Mutations at the interface between a minibinder and a redoxin domain

The target is a redoxin domain-containing protein from Actinomycetota, and the binder is a minibinder of 63 residues.

Target sequence: MRKIIAIITCSLLLASCSAPSTKKSDAIGEIVSCTTINTDRITTKGTVLPCLDGGPGIVMEALRGPVVVNVWGSWCAPCIEEMPYFVALAETGKINIVGVDVEEKNVAAGKKFALSHGMNWPILYDPDGRTKALYGMGVPVTWYINAKGEVAYRHVGLVKSRKILFDEVRKYLDVDL

Starting binder sequence: RRRELRRFRRLMRRYKPEEYREHRQTMRQQRRDYGEDDDDEDEDLYYLYQYYYGNPLLPGVFQ

Computed backbone of the complex, before any changes:
Amino acid sequence: MRKIIAIITCSLLLASCSAPSTKKSDAIGEIVSCTTINTDRITTKGTVLPCLDGGPGIVMEALRGPVVVNVWGSWCAPCIEEMPYFVALAETGKINIVGVDVEEKNVAAGKKFALSHGMNWPILYDPDGRTKALYGMGVPVTWYINAKGEVAYRHVGLVKSRKILFDEVRKYLDVDL
Amino acid sequence: RRRELRRFRRLMRRYKPEEYREHRQTMRQQRRDYGEDDDDEDEDLYYLYQYYYGNPLLPGVFQ
């Protein structure tokens, strides 16, 4: 009887427990952080906006291009019509886009709108419309800001086609699309 | 929807005449920048209408 070697080895495994939350993340994207927004780092005074993701944002006056700034609200029906063109622009990888989500009752409305429409770029959060000077007569508004931080052009209202958006980027930001 | 836009135009011209004029001038210039026809005033006005009546944070502009 020398063999009481407990060969327990055979039976281990079924520690079935570990199936924790098998998370199936519902492929719901996340709001992009604003850490990649190009700023001059010296300008510290002005309109400070947080990021829609809940993290740090920027001083708006510090913003530097070349960049396309798209001003919208979750309540804005025309903003839906143009969004596929901005998605196509972002997919080129040739120009940065920054969103500004204005005049919102709550942050969840802005986040849901951004995710539902494929906004895969940084979005600044302005629920109280502190940046009214950007959009004065309504949304959407699109701004073309050059490397010096100067406004090269402002497009008021719906951008009606991909061709118009891409032509404006080439013309005002000198980007090869 | 057209009757609502005509009423809105009258209200803008009466109570916000400078904003209405600036909007029209901006939209006309923008259409010229594209080389497009510049006489779709109802469409241009509709974007301004959407701002005042679609925005839940704005009280009725013309109560």

The structures described here, and every effect reported, were computed by a model that predicts structures and judges their interfaces; nothing was measured, and whether any of these designs really binds is unknown.

The first mutant combined E22P, in the second helix of the binder, with L57Y, in the loop near its C-terminus. E22 had no lasting contact with the target, whereas L57 lay against target E103 and K105. Carrying E22P/L57Y, the binder was predicted to form an interaction with the target that matched that of the starting design, which remained the reference. Y57 still lay along E103 and K105, reached E104, and hydrogen-bonded to the backbone of E104 and K105. The polar end of tyrosine probably offset the loss of leucine's compact apolar surface.

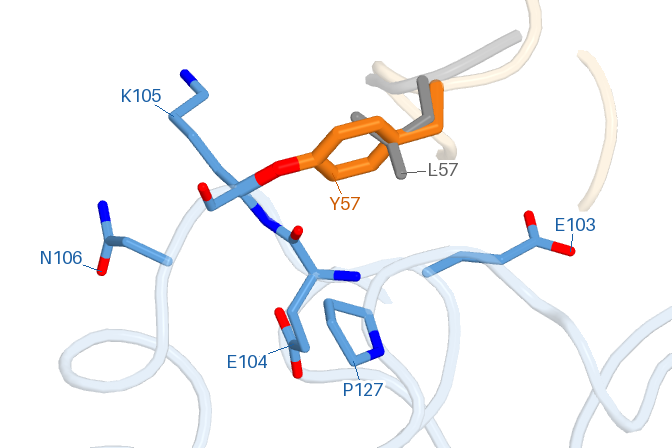
L57Y beside target residues E103, E104 and K105, with the old side chain in gray, the new one in orange and the target in blue. Only one of the repeated predictions is pictured each time, with dashes for its possible hydrogen bonds; only those that persist from model to model count as bonds in the text.

Y34H changed a residue in the second helix. Y34 hydrogen-bonded to target H155 and E168 and also lay against I164. With Y34H, the predicted hold of the binder on the target tightened, and the mutant became the reference. H34 kept only E168, through a hydrogen bond and direct contact. The shorter list of contacts does not itself explain the gain; one possible reason is that histidine, which can carry a positive charge, suits an acidic neighbor.

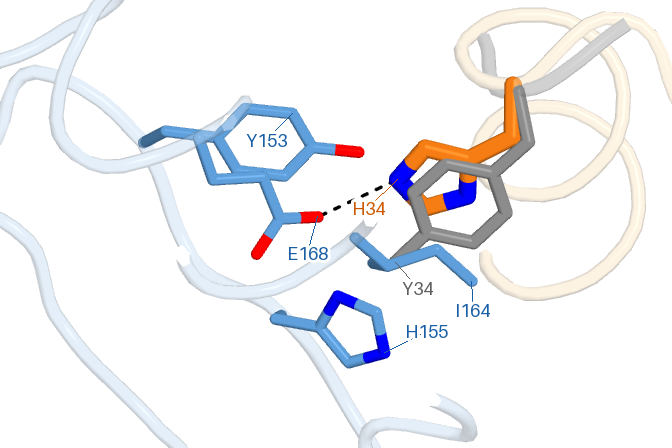
Y34H beside target residues H155, I164 and E168.

P56N affected the C-terminal loop, where P56 rested on the ring of target W75 and on K105. The mutation was predicted to weaken binding to the target, and the reference was kept. The model did not settle on a reliable placement for the mutant, so no new contacts can be described. Asparagine is polar, and it was probably a poorer partner than proline for the broad aromatic face of W75.

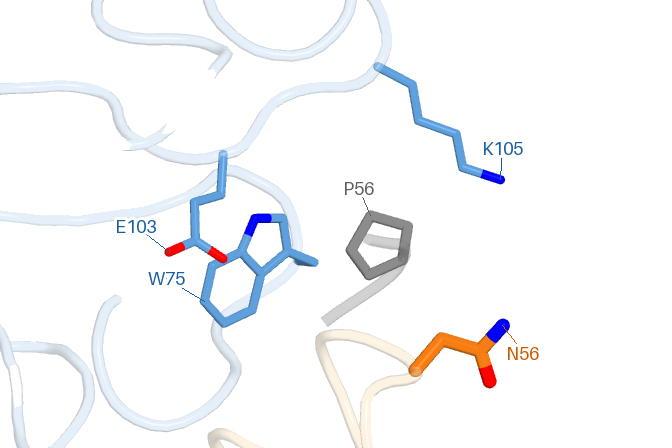
P56N, laid onto the pose of the earlier design, beside target residues W75, E103 and K105.

L57I exchanged one branched apolar side chain for another at a loop position that touched target E103. By prediction, the change seemed to do nothing, and the reference stood. I57 touched E103 just as L57 had. The two side chains are equal in size and similarly greasy, which likely accounts for the even result.

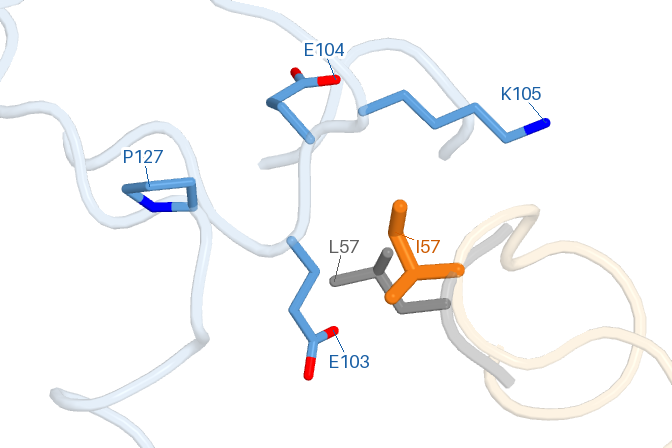
L57I beside target residues E103, E104 and K105.

Y47P/L48V altered two neighbors in the third helix. Y47 lay against target P78 and L158, and L48 against M137. Upon this double mutation, the complex with the target was predicted to form far more readily, and the mutant became the reference. P47 now sat against G157, while V48 stayed on M137, joined there by the binder's M12 and Y51. The salt bridge from E43 to target K160 was lost, as was the contact of N55 with E103, though not its hydrogen bond. Smaller side chains may have allowed a closer fit, but the two mutations were not separated.

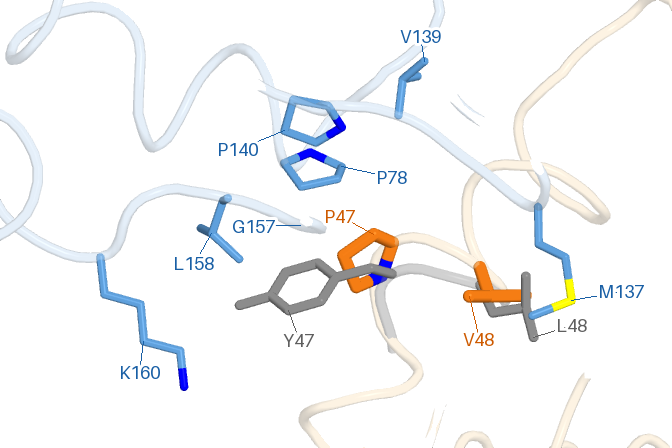
Y47P and L48V beside target residues P78, M137, G157 and L158.

P47F/Y51I returned to the third helix. P47 touched target G157; Y51 nestled among W75, E103, Y135, M137 and G138 and hydrogen-bonded to E103 and K132. The effect of P47F/Y51I on binding was predicted to be strongly negative, and the reference was retained. Neither new side chain could be placed with confidence. Isoleucine has neither the ring nor the hydroxyl of tyrosine, and phenylalanine is much bulkier than proline; either could have done the damage, and the pair does not say which.

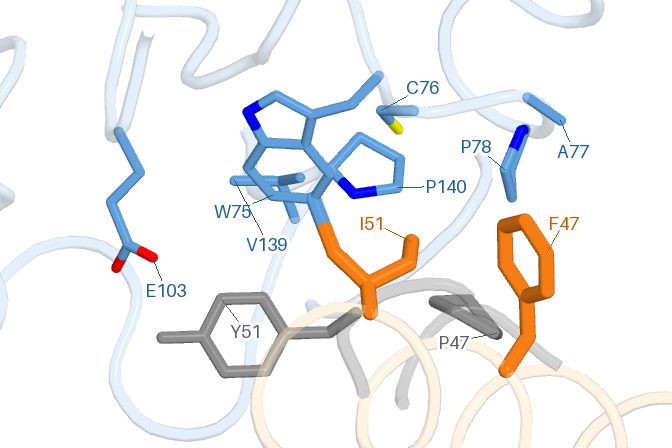
P47F and Y51I beside target residues W75, P78, E103 and P140.

Q30E/Y52W paired a residue of the second helix with one of the third. Q30 touched and hydrogen-bonded to target H155 and also hydrogen-bonded to the backbone of V156; Y52 had no lasting contact. Carrying Q30E/Y52W, the binder was predicted to form a much weaker interaction with the target than the reference, which therefore stood. The mutant's pose was too uncertain to read. Replacing a neutral amide with a negative charge probably upset the hydrogen bonds at H155 and V156, though a share for Y52W cannot be excluded.

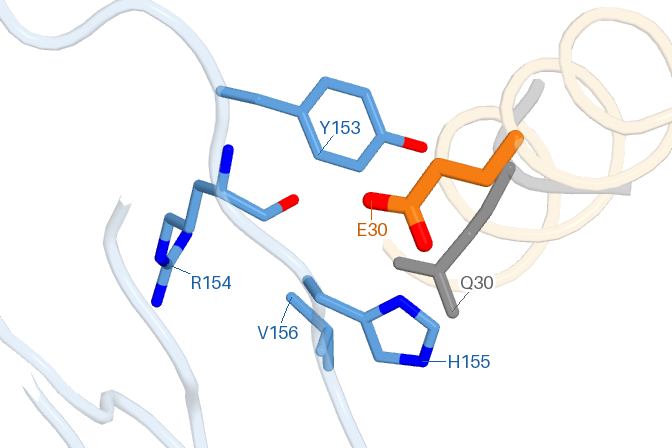
Q30E, laid onto the pose of the earlier design, beside target residues H155 and V156.

Q50A/L58G trimmed two side chains. Q50, in the third helix, touched target P78; L58, in the C-terminal loop, came only marginally near E103. With Q50A/L58G, the binder's hold on the target was predicted to tighten, and the mutant became the reference. A50 still met P78, and G58 remained marginal. Elsewhere, the binder's R1 formed a salt bridge with target E81 and Y46 came to rest on E81, while M12 left M137. Alanine may suit apolar P78 better than a polar amide does, but the gain belongs to the pair.

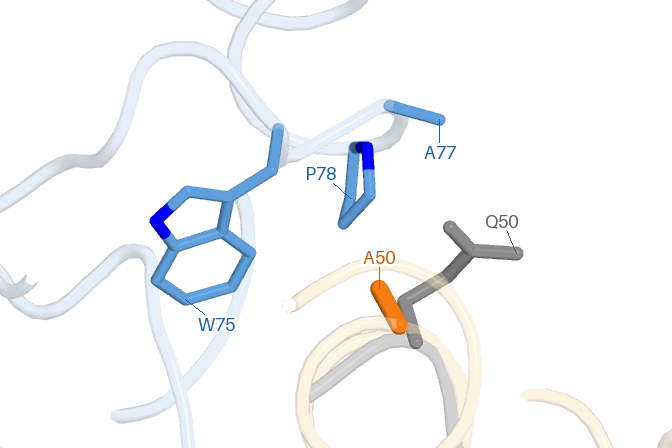
Q50A beside target residues W75, A77 and P78.

P47Y restored, in this newer background, the tyrosine of the starting design. P47 had been in contact with target G157. The mutation was predicted to weaken binding to the target severely, and the reference was kept. The position of Y47 could not be modelled reliably. A large aromatic ring was probably too bulky for the space that proline occupied beside G157.

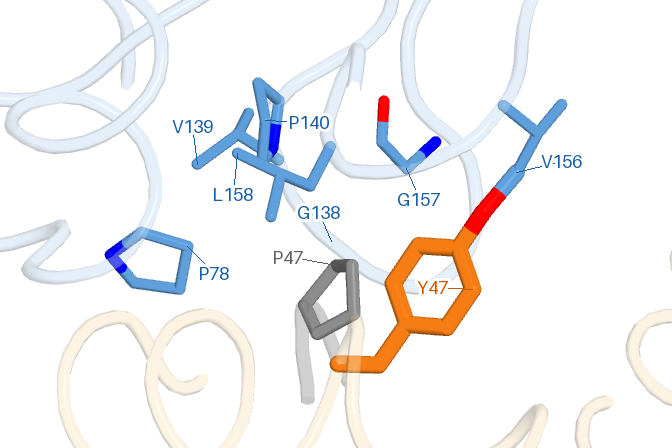
P47Y beside target residues P78, P140, G157 and L158.

M27P placed a proline within the second helix, where M27 covered target V156. The change seemed, by prediction, to hurt badly, and the reference was unchanged. No dependable pose emerged for the mutant. Proline lacks the backbone hydrogen that helices use and tends to break them, so the helix itself may have suffered along with the apolar contact to V156.

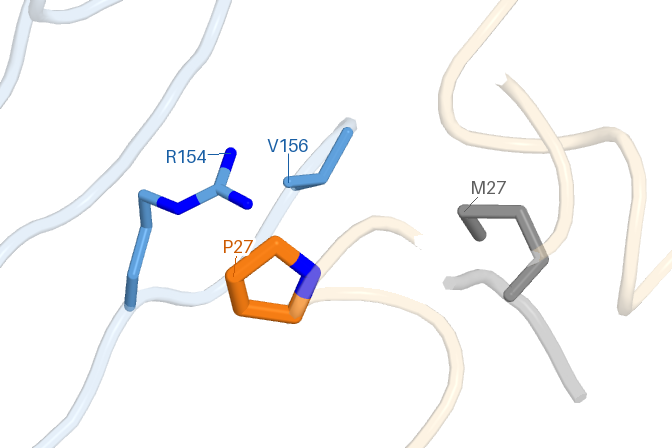
M27P, laid onto the pose of the earlier design, beside target residues R154 and V156.

E36W concerned the loop after the second helix, where E36 made only a glancing approach to target I164. Upon E36W, the complex with the target was predicted to form more readily, and the mutant became the reference. W36 lay against both H155 and I164. A wide aromatic surface probably suits this imidazole ring and apolar side chain better than a charged carboxylate does.

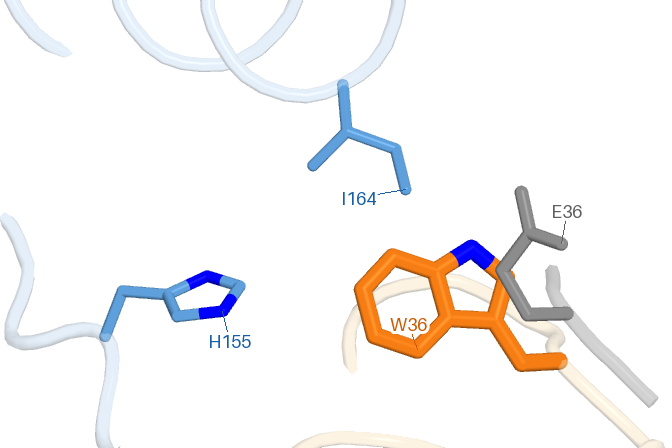
E36W beside target residues H155 and I164.

Q30Y/D33A altered two residues of the second helix. Q30 held target H155 and the backbone of V156 by hydrogen bonds, while D33 touched and hydrogen-bonded to Y153. The effect of Q30Y/D33A on binding was predicted to be strongly negative, and the reference stood. The new side chains had no trustworthy placement. Tyrosine lacks the amide of glutamine and alanine cannot hydrogen-bond through its side chain, so polar contacts were probably lost at one or both positions.

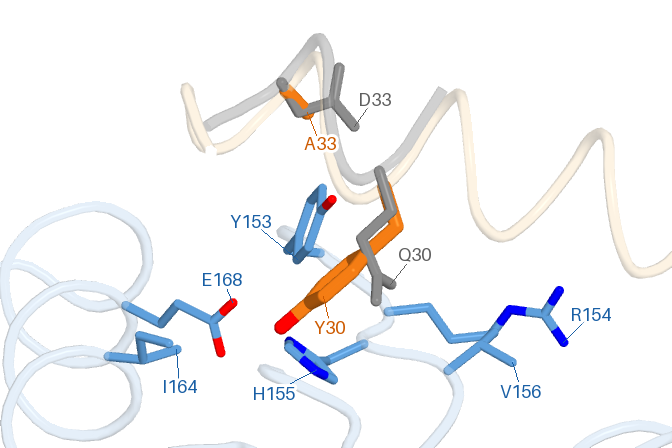
Q30Y and D33A, laid onto the pose of the earlier design, beside target residues Y153, H155 and V156.

Y46G removed a whole side chain from the third helix. Y46 lay against target P78 and E81 and hydrogen-bonded to E81. Carrying Y46G, the binder was predicted to form a far weaker interaction with the target than the reference, which was retained. G46 made no lasting contact, and the salt bridge from R1 to E81 vanished too. New contacts of M12 with M137 and of P47 with G138 evidently did not compensate. The likely reason is the loss of tyrosine's ring and hydroxyl, perhaps aggravated by glycine's flexibility in a helix.

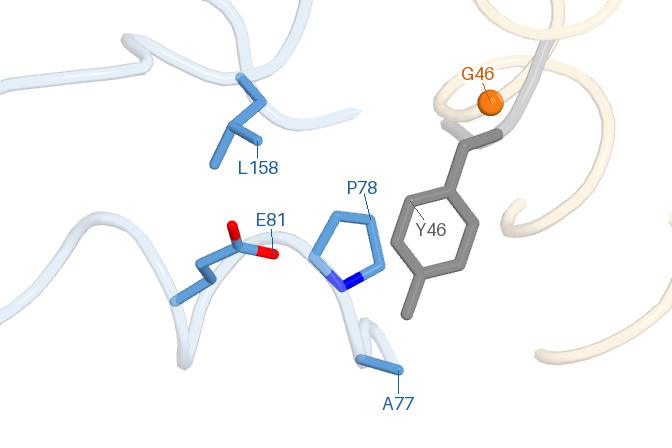
Y46G beside target residues A77, P78 and E81.

Q30H/D33A tested histidine at position 30, again alongside alanine at 33. The residues replaced were those that hydrogen-bonded to target H155, V156 and Y153. With Q30H/D33A, the hold of the binder on the target was predicted to loosen greatly, and the reference remained. The model again gave no reliable pose. Histidine can form hydrogen bonds, but its ring probably could not reproduce those of the glutamine amide; the loss of D33 may have contributed as well.

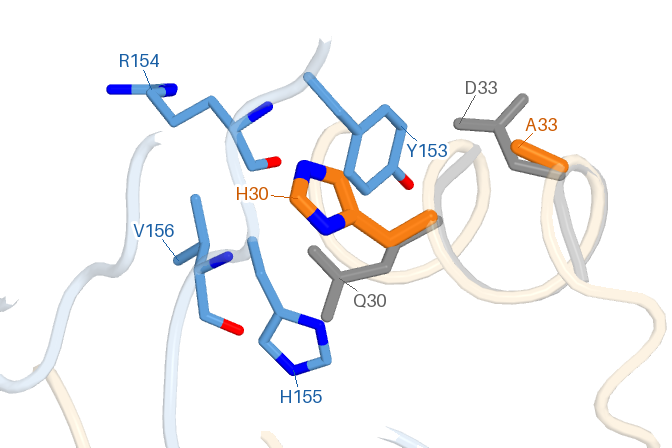
Q30H and D33A, laid onto the pose of the earlier design, beside target residues Y153, H155 and V156.

P47Y was examined once more, now with W36 present. P47 touched target P140 and G157. The mutation was again predicted to weaken binding to the target severely, and the reference was kept. Y47 could not be placed confidently. As before, the size of the ring is the likeliest obstacle.

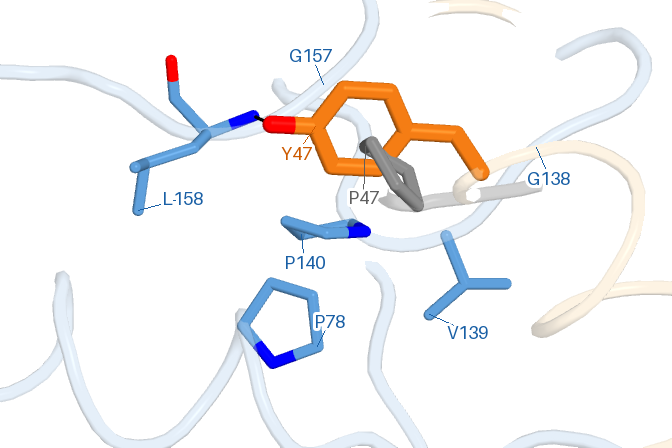
P47Y beside target residues P78, P140 and G157, in the background containing W36.

Y46V/L57Y joined a helix position to a loop position. Y46 touched target P78 and E81, with a hydrogen bond to E81; L57 lay along E103, E104 and K105. By prediction, the change seemed to hurt badly, and the reference stood. V46 kept P78 but lost E81, Y57 kept only E104 and K105, and the binder's P56 moved off K105. Valine cannot hydrogen-bond through its side chain, which may explain much of the loss, although the two mutations were not tested apart in this background.

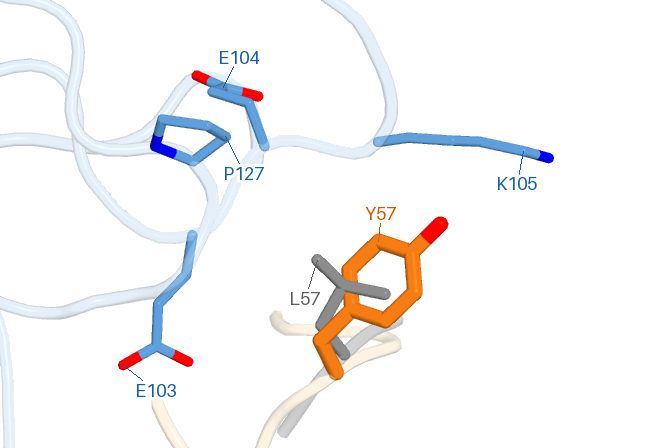
L57Y, from the Y46V/L57Y mutant, beside target residues E103, E104 and K105.

L57P changed the same loop residue alone, starting from leucine in contact with target E103, E104 and K105. Upon L57P, the complex with the target was predicted to form less readily, and the reference was not replaced. P57 had no lasting contact with the target. Proline's short, rigid ring probably could not cover the surface that leucine had covered.

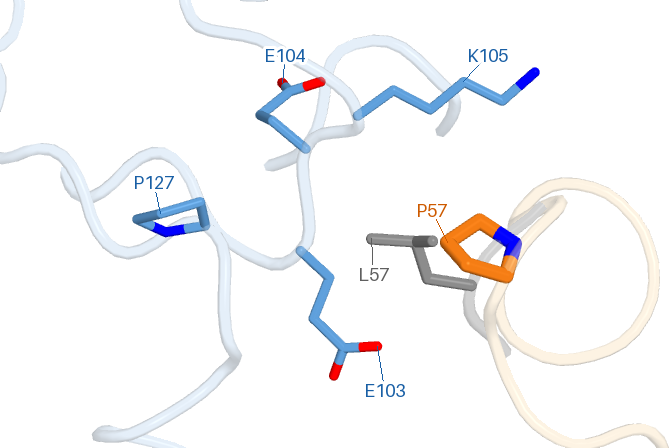
L57P beside target residues E103, E104 and K105.

The overall best design was therefore the E36W mutant, which also carried Y34H, Y47P, L48V, Q50A and L58G. Its predicted advantage over the starting design was large, and its interface was modelled with confidence.

Final binder sequence: RRRELRRFRRLMRRYKPEEYREHRQTMRQQRRDHGWDDDDEDEDLYPVYAYYYGNPLGPGVFQ

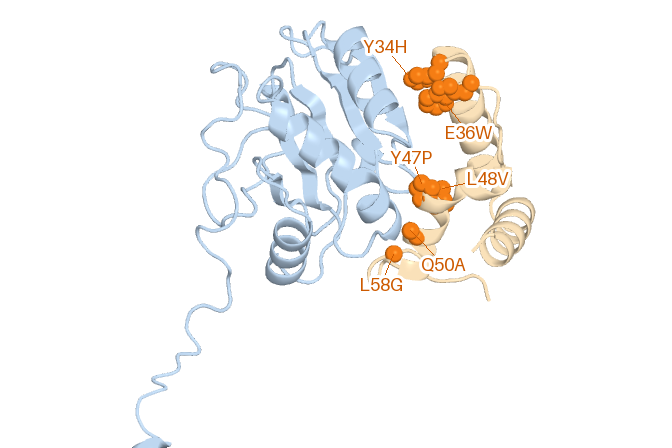
The whole final complex, with the target in pale blue, the binder in pale orange and the side chains that differ from the starting design as orange spheres.

What the predictions favor for this target is a binder that meets the strand around Y153, H155 and V156 with a polar and apolar mixture on its second helix. Position 30 should keep glutamine: glutamate, tyrosine and histidine all accompanied large losses, though always with a second mutation. D33 is best kept for Y153, with the same reservation. Position 27 wants an apolar side chain over V156 and no proline. Histidine at 34 suits E168, and an aromatic residue at 36 suits H155 and I164.

On the third helix, position 46 needs a side chain that reaches both P78 and E81, as tyrosine does. Position 47 favors compact proline near G157; bulky aromatic rings there should be avoided. Valine at 48 serves M137, and a small residue at 50 is enough for P78, although each arrived with a partner mutation. Y51, with its many contacts around W75, E103 and K132, is best left alone, even though its replacement was never tested singly.

In the C-terminal loop, proline at 56 suits W75 better than asparagine. Position 57 favors leucine or isoleucine over E103 and its neighbors, and proline should be avoided; tyrosine was neutral in one pairing and part of a large loss in another, so its own effect remains open.